Client: How does a binder grip a patch where exposed isoleucines and valines lie among charged and polar side chains? My target is ribosomal protein uL14 from Fusobacterium nucleatum, and my binder is a nanobody.

Target: MVQQQTILNVADNSGAKKLMVIRVLGGSRKRFGKIGDIVVASVKEAIPGGNVKKGDIVKAVIVRTRKETRRDDGSYIKFDDNAGVVINNNNEPRATRIFGPVARELRARNFMKILSLAIEVI

Starting nanobody: QVQLVETGGGLVQPGGSLRLSCTASGFISDIAELHWVRQAPGKGLEWLSSIFIKGSNPSYADSVKGRFTISRDNAKNTLYLQMNSLQPDDTAVYFCAREDYSPYEEDKEYWGQGTQVTVSS

In silico complex, binder last:
Amino acid sequence: MVQQQTILNVADNSGAKKLMVIRVLGGSRKRFGKIGDIVVASVKEAIPGGNVKKGDIVKAVIVRTRKETRRDDGSYIKFDDNAGVVINNNNEPRATRIFGPVARELRARNFMKILSLAIEVI
Amino acid sequence: QVQLVETGGGLVQPGGSLRLSCTASGFISDIAELHWVRQAPGKGLEWLSSIFIKGSNPSYADSVKGRFTISRDNAKNTLYLQMNSLQPDDTAVYFCAREDYSPYEEDKEYWGQGTQVTVSS
């Protein structure tokens, strides 16, 4: 379950590697984030010399969670990690590549560019 | 309580440039996103640009990308908007806005009073 202080793996080539969640956006007092939610996070690890630096604050969208996501057909999806993709204020990825699978629930939240850059959507 | 004051508006000829400033006073959170927004006469609010206080990468609306540059001086608590290649349809009241994302409080949104920019011959 993604919440304040959760560490997200970065699933893109933005230069950030690990994010720590500060705030889950989407309403007053929202504590828990699910796939497709936007978080405000601090960069905990970054590649040296990249455009994103350790200590930066960024927005990211949750693209994978360890916790199960229930689907309308009664099935569940879960991933081996909690992961995010760094986005700009237009909700588009800053990066040009997405690493690993992303959940198709992103379509309902209108993250179509992330879906188009991902190799696998599940 | 945060107060925001915009300055630097005025009259400029088409193709000209202006630099807007927005100075914040009061309590200043490190976890904040700073925005420029404009409102042309008779129109709604148009978001232009944003940057986090602790961020390396600003965002821009397509309508201003390449012409406007957001920047900040955190030591002076001042946000800037450099506007180049101004055209008459850039005429508007320009506002700065601040969103504080404190983990201990509800999100807080602060707005300045705005500064008029007029682009005409």

Consultant: It has to cover the nonpolar surface while finding partners for the polar groups it buries. Every structure and binding effect here is inferred by computation rather than observed. Numbering is sequential along each chain, and mutations are always the binder's.

Client: Would F52M outcompete the starting design, our baseline?

Consultant: No, it is predicted to lose. In CDR2, Phe52 rests against target Val40, Ile57, Val58 and Lys59, whereas methionine reaches only Ile57 and Lys59. A broad ring probably covers these strands better than a flexible chain.

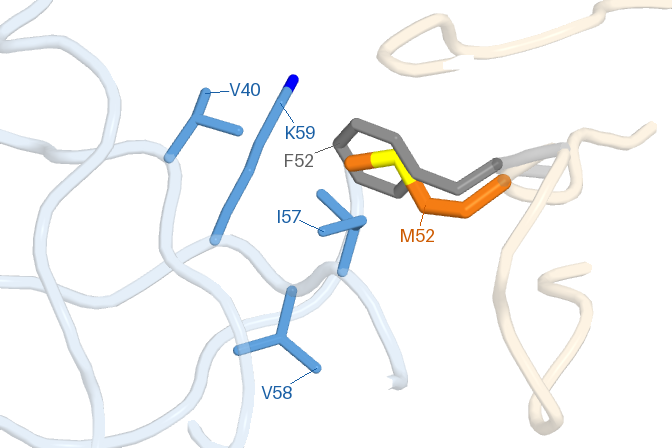
F52M, with the old side chain gray, the new one orange, and target Val40, Ile57, Val58 and Lys59 blue. Each close-up shows one of several predicted models, with close polar atoms joined by dashes; a bond that most other predictions lack is treated as absent in the text.

Client: Which binds more tightly, E33Q+G55Y or the baseline?

Consultant: The baseline, by a wide predicted margin. Glutamine removes the CDR1 charge that paired with target Lys59, and tyrosine adds bulk where glycine grazed target Asp56 and Ile57. No reliable pose emerges, and either mutation could be responsible.

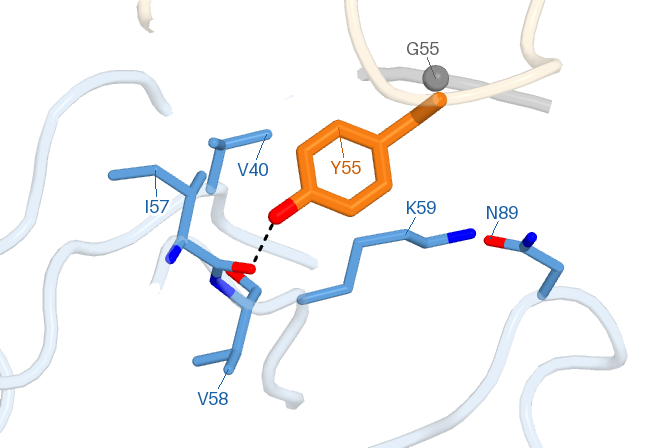
G55Y, with the old binder overlaid on the new pose, and target Ile57, Val58 and Lys59.

Client: Does K54H hurt or help?

Consultant: It is predicted to hurt badly. Histidine keeps the backbone hydrogen bond to target Ile57 but loses lysine's packing against it. The short ring may be a poor substitute for lysine's aliphatic stem.

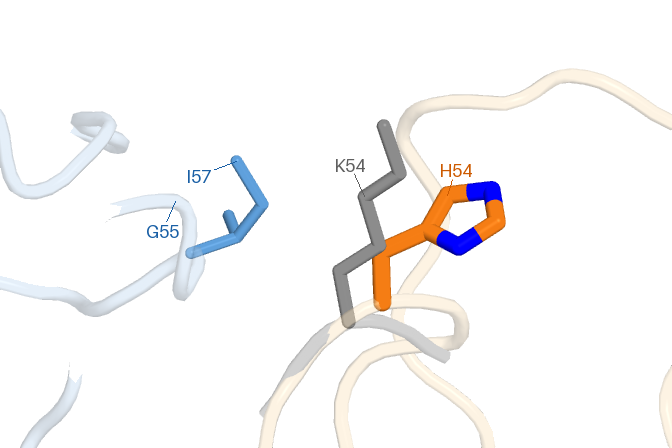
K54H with target Gly55 and Ile57.

Client: Would I53T+E105D beat the baseline?

Consultant: No, it is expected to lose. Binder position 53 makes no steady contact either way, and 105 keeps its backbone bond to target Arg23. Nearby, CDR2 loses hydrogen bonds to target Asp56 and Ile57, suggesting an indirect shift of the loop.

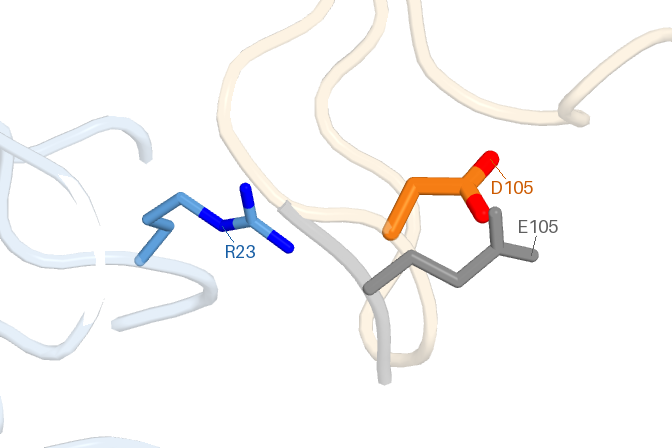
E105D with target Arg23.

Client: Which binds more tightly, K54V+D107Y or the baseline?

Consultant: Neither, in the predictions. Val54 still touches target Ile57 but lacks the backbone bond. In CDR3, Tyr107 trades a salt bridge with target Arg23 for contact with target Ser28. Gains and losses may cancel.

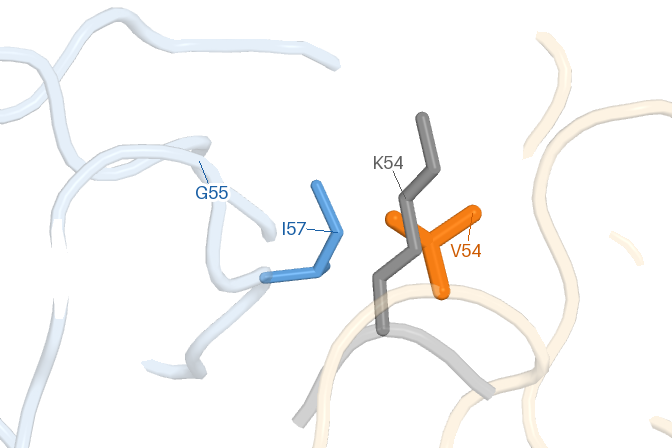
K54V with target Gly55 and Ile57.

Client: Does N57Y+P103V hurt or help?

Consultant: Neither, as modelled. Tyr57 replaces a hydrogen bond to target Asn51 with packing against Asn51 and Val52. Val103 gains a backbone bond to target Arg23, while binder Ser102 loses one.

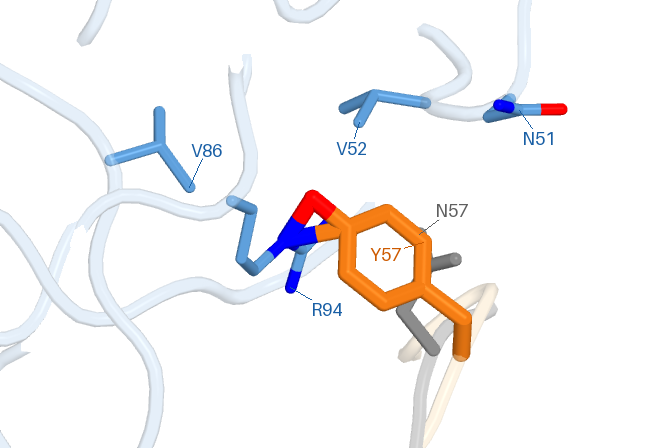
N57Y with target Asn51, Val52 and Arg94.

Client: Would N57G+E106D outcompete the baseline?

Consultant: Plausibly not; the prediction is a tie. Gly57 gives up bonds to target Asn51 and Arg94, but binder Ser56 picks both up, perhaps compensating. Asp106 bonds to the backbone of target Arg29 instead of forming a salt bridge.

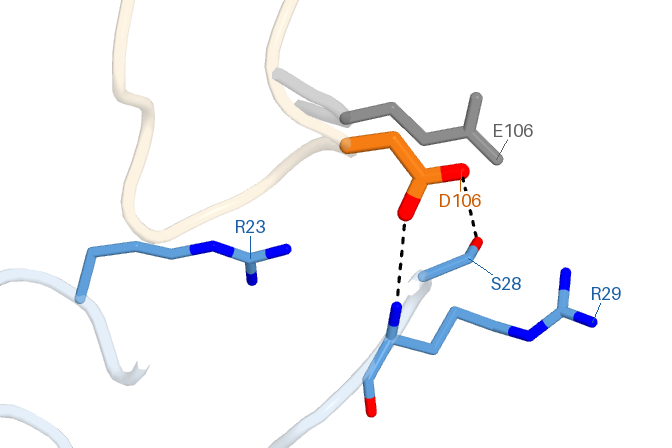
E106D with target Arg23, Ser28 and Arg29.

Client: How does F52V+S56N compare with the baseline?

Consultant: The baseline is predicted to bind far more tightly, and the variant finds no dependable pose. Valine removes the ring covering the target's strands, and asparagine alters the partner of target Asp56. This trial cannot divide the blame.

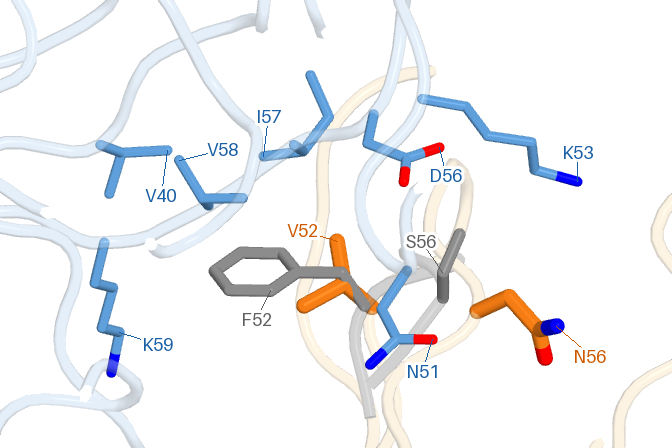
F52V+S56N with target Val40, Asp56, Ile57, Val58 and Lys59.

Client: Does K54R+N57G help or hurt?

Consultant: Neither, by prediction. Arg54 keeps lysine's contacts with target Ile57 and adds a bond to the backbone of target Gly55. Gly57 loses asparagine's bonds and only brushes target Arg94, possibly offsetting that gain.

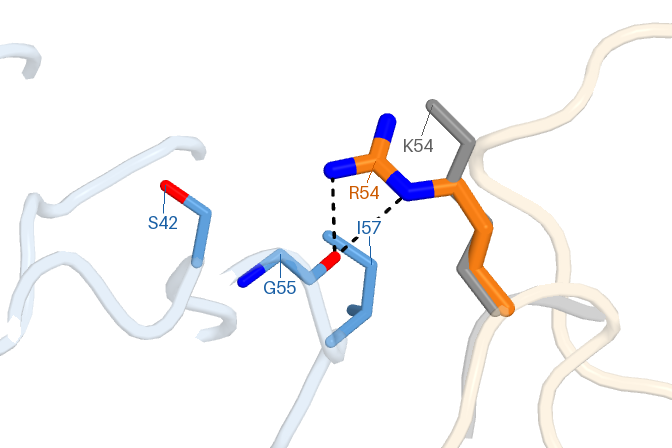
K54R with target Ser42, Gly55 and Ile57.

Client: Would K54D beat the baseline?

Consultant: No, a heavy loss is predicted, with no trustworthy pose. Aspartate lacks the long stem that lay against target Ile57, and its charge may be repelled by target Asp56.

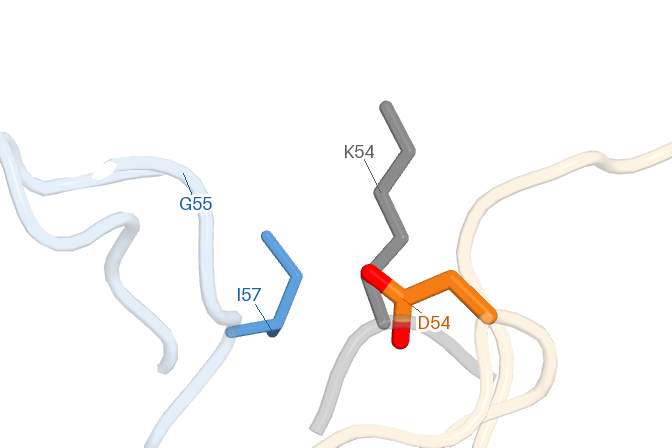
K54D with target Gly55 and Ile57.

Client: Which holds on better, N57G+E105D or the baseline?

Consultant: They are modelled as equivalent. Gly57 again nearly lets go of target Arg94, while binder Ser56 switches to that arginine from target Asp56. Position 105 bonds to target Arg23 through its backbone, so shortening the side chain may matter little.

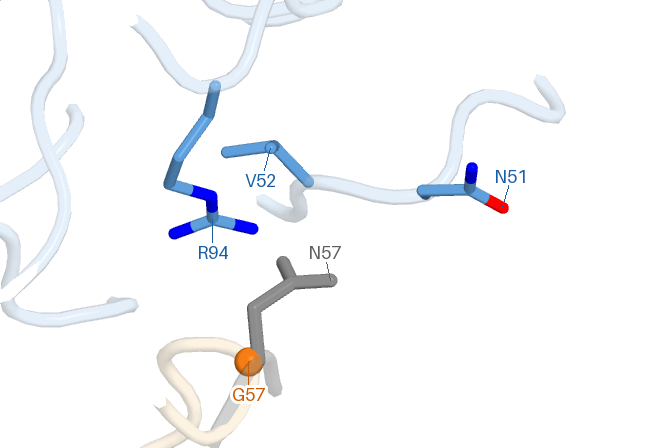
N57G with target Asn51, Val52 and Arg94.

Client: Does K54R+N57L hurt or help?

Consultant: It helps predicted binding greatly and becomes the baseline. Arg54 again reaches target Gly55. Leu57 exchanges the bond to target Asn51 for packing against Val52, keeping its contacts with target Arg94. Since K54R+N57G only tied, leucine makes the difference alongside Arg54, probably through nonpolar fit. Whether it needs that arginine is untested.

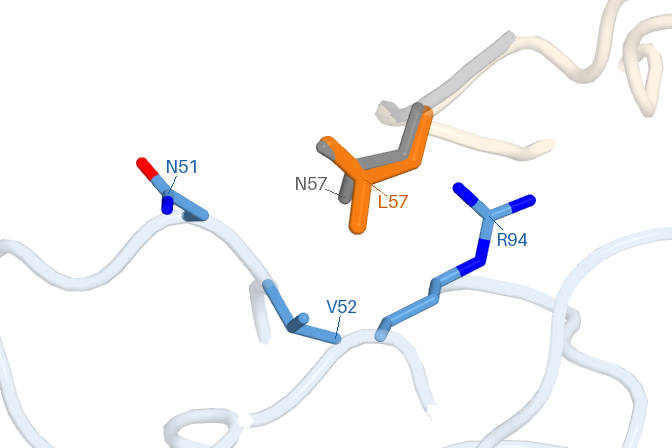
N57L with target Asn51, Val52 and Arg94.

Client: Would S59D outcompete this new baseline?

Consultant: Plausibly not; they are predicted to be evenly matched. Asp59 turns a hydrogen bond with target Arg94 into a salt bridge, but binder Leu57 and Tyr60 lose backbone bonds to the target, perhaps cancelling the benefit.

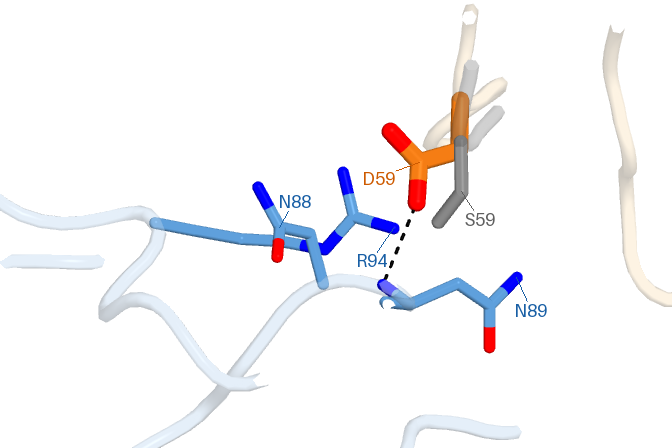
S59D with target Asn88, Asn89 and Arg94.

Client: Which binds more tightly, I28T+E106P or the baseline?

Consultant: The variant, by a slight predicted margin, so both mutations carry forward. Binder position 28 has no steady contact either way, and Pro106 loses glutamate's contact with target Ser28. The contacts don't explain this gain.

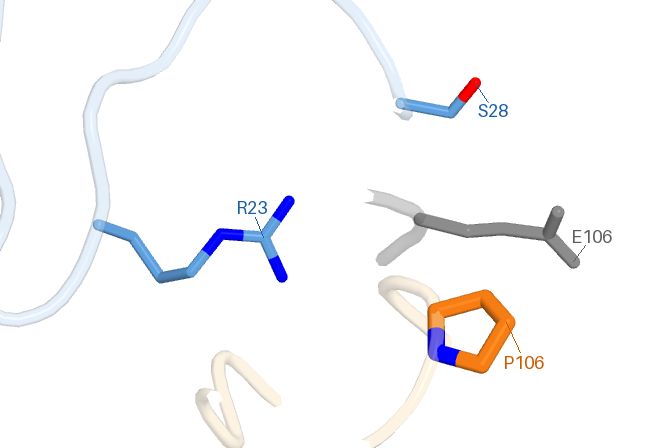
E106P with target Arg23 and Ser28.

Client: Does S29N+S102D help or hurt?

Consultant: Neither, as computed. Binder position 29 stays off the interface. Asp102 loses serine's backbone bond to target Arg23 and forms no salt bridge, despite their opposite charges.

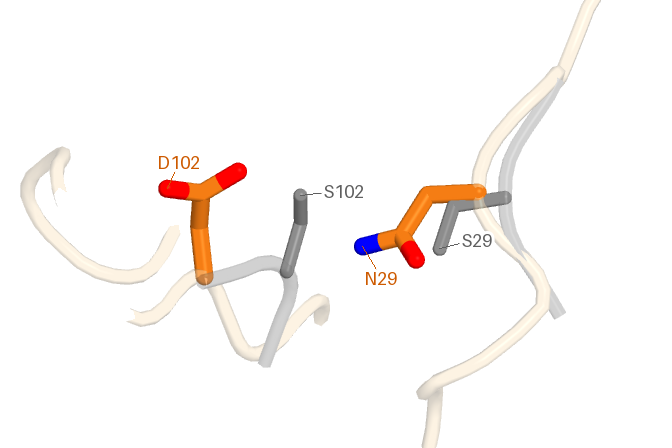
S29N+S102D, with no target residue close enough to draw.

Client: Would R54E+P103L beat the baseline?

Consultant: No, it is predicted to lose heavily, in a different pose. Glu54 leaves target Gly55 and Ile57 for Arg70, while Leu103 leaves target Gln4 for Asp72, Ala108 and Arg109. This echoes K54D, though P103L may contribute.

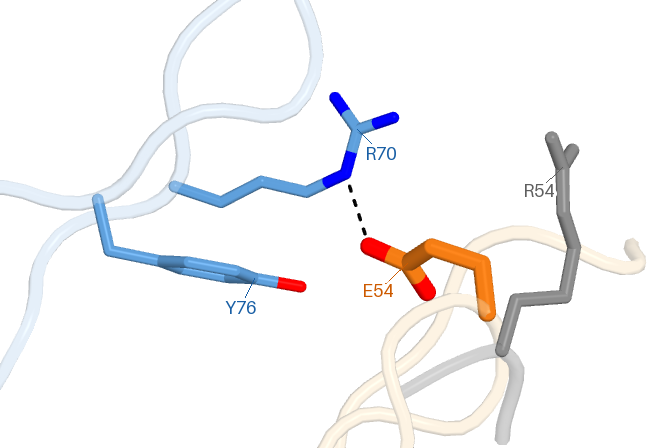
R54E, with the old binder overlaid on the new pose, and target Arg70 and Tyr76.

Client: Which binds more tightly, D107I or the baseline?

Consultant: D107I has a slight predicted edge and becomes the baseline. A salt bridge with target Arg23 gives way to packing against that residue. Arginine has nonpolar surface too, and an exposed ion pair may barely repay the water it displaces.

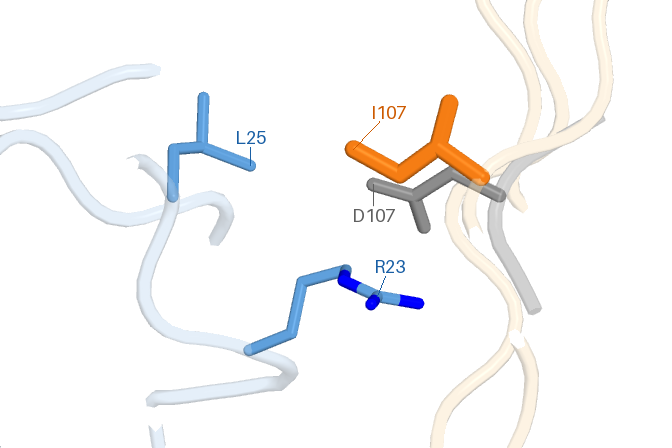
D107I with target Arg23 and Leu25.

Client: Does L57M+Y104L hurt or help?

Consultant: Neither is predicted. Met57 preserves leucine's packing against target Val52 and Arg94, as suits a similar aliphatic chain. Leu104 drops tyrosine's contacts with target Gln4 at no evident net cost.

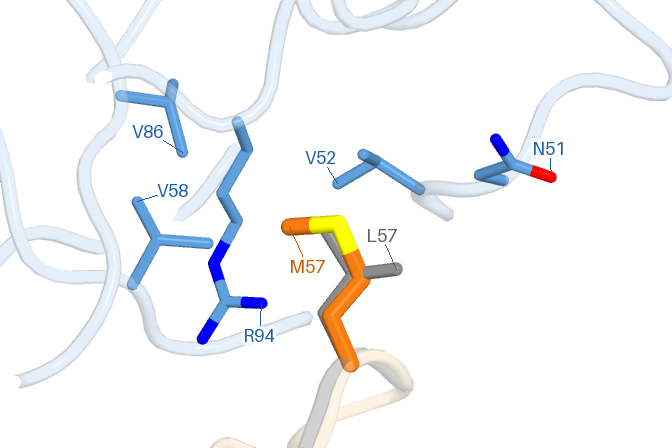
L57M with target Asn51, Val52 and Arg94.

Client: Would T28I+E105Y outcompete the baseline?

Consultant: Plausibly not; the prediction puts them level. Restored Ile28 makes no steady contact, and Tyr105 keeps the backbone bond to target Arg23, which asks little of the side chain.

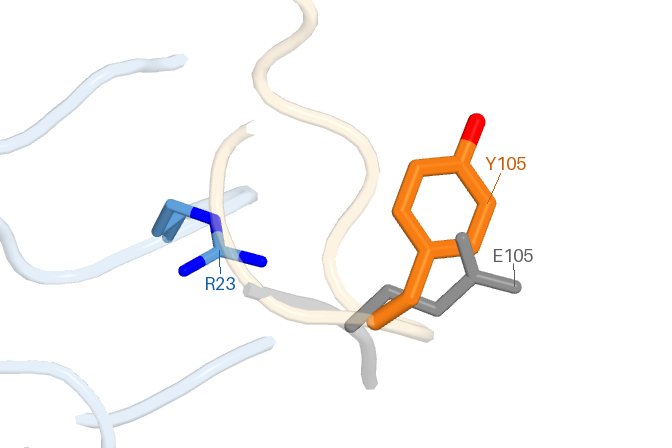
E105Y with target Arg23.

Client: Which design comes out best overall?

Consultant: The one carrying I28T+K54R+N57L+E106P+D107I. It is predicted to bind far better than the start, with a confidently modelled interface.

Final nanobody: QVQLVETGGGLVQPGGSLRLSCTASGFTSDIAELHWVRQAPGKGLEWLSSIFIRGSLPSYADSVKGRFTISRDNAKNTLYLQMNSLQPDDTAVYFCAREDYSPYEPIKEYWGQGTQVTVSS

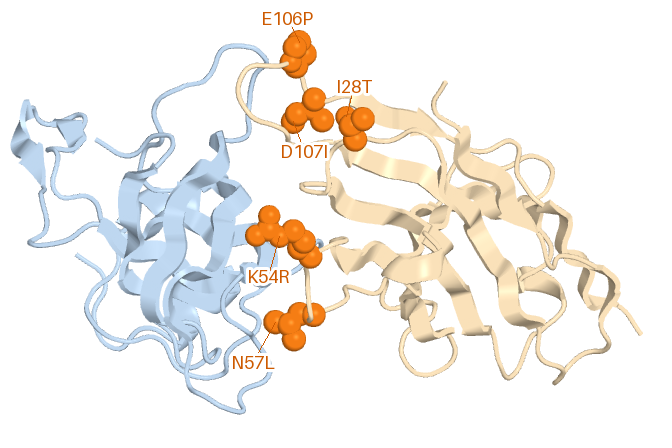
The final complex, target pale blue and binder pale orange, with side chains that differ from the start as orange spheres.

Client: So what does this target want from a binder?

Consultant: The predictions favor a CDR2 that combines nonpolar cover with backbone hydrogen bonds. That means an aromatic Phe52 over target Val40 and Ile57 through Lys59, a long arginine or lysine at 54 along target Ile57, and leucine or perhaps methionine at 57 against target Val52 and Arg94. Binder Glu33 pairs with target Lys59, though its contribution is never isolated.

CDR3 looks more tolerant. It holds target Arg23 largely through backbone bonds, with a slight preference for isoleucine over aspartate at 107.

The predictions argue against removing the ring at 52 or placing histidine or an acid at 54. They also give no reason to chase salt bridges with the target's arginines: adding one at binder position 59 brings no gain, and replacing one at 107 with packing comes out slightly ahead.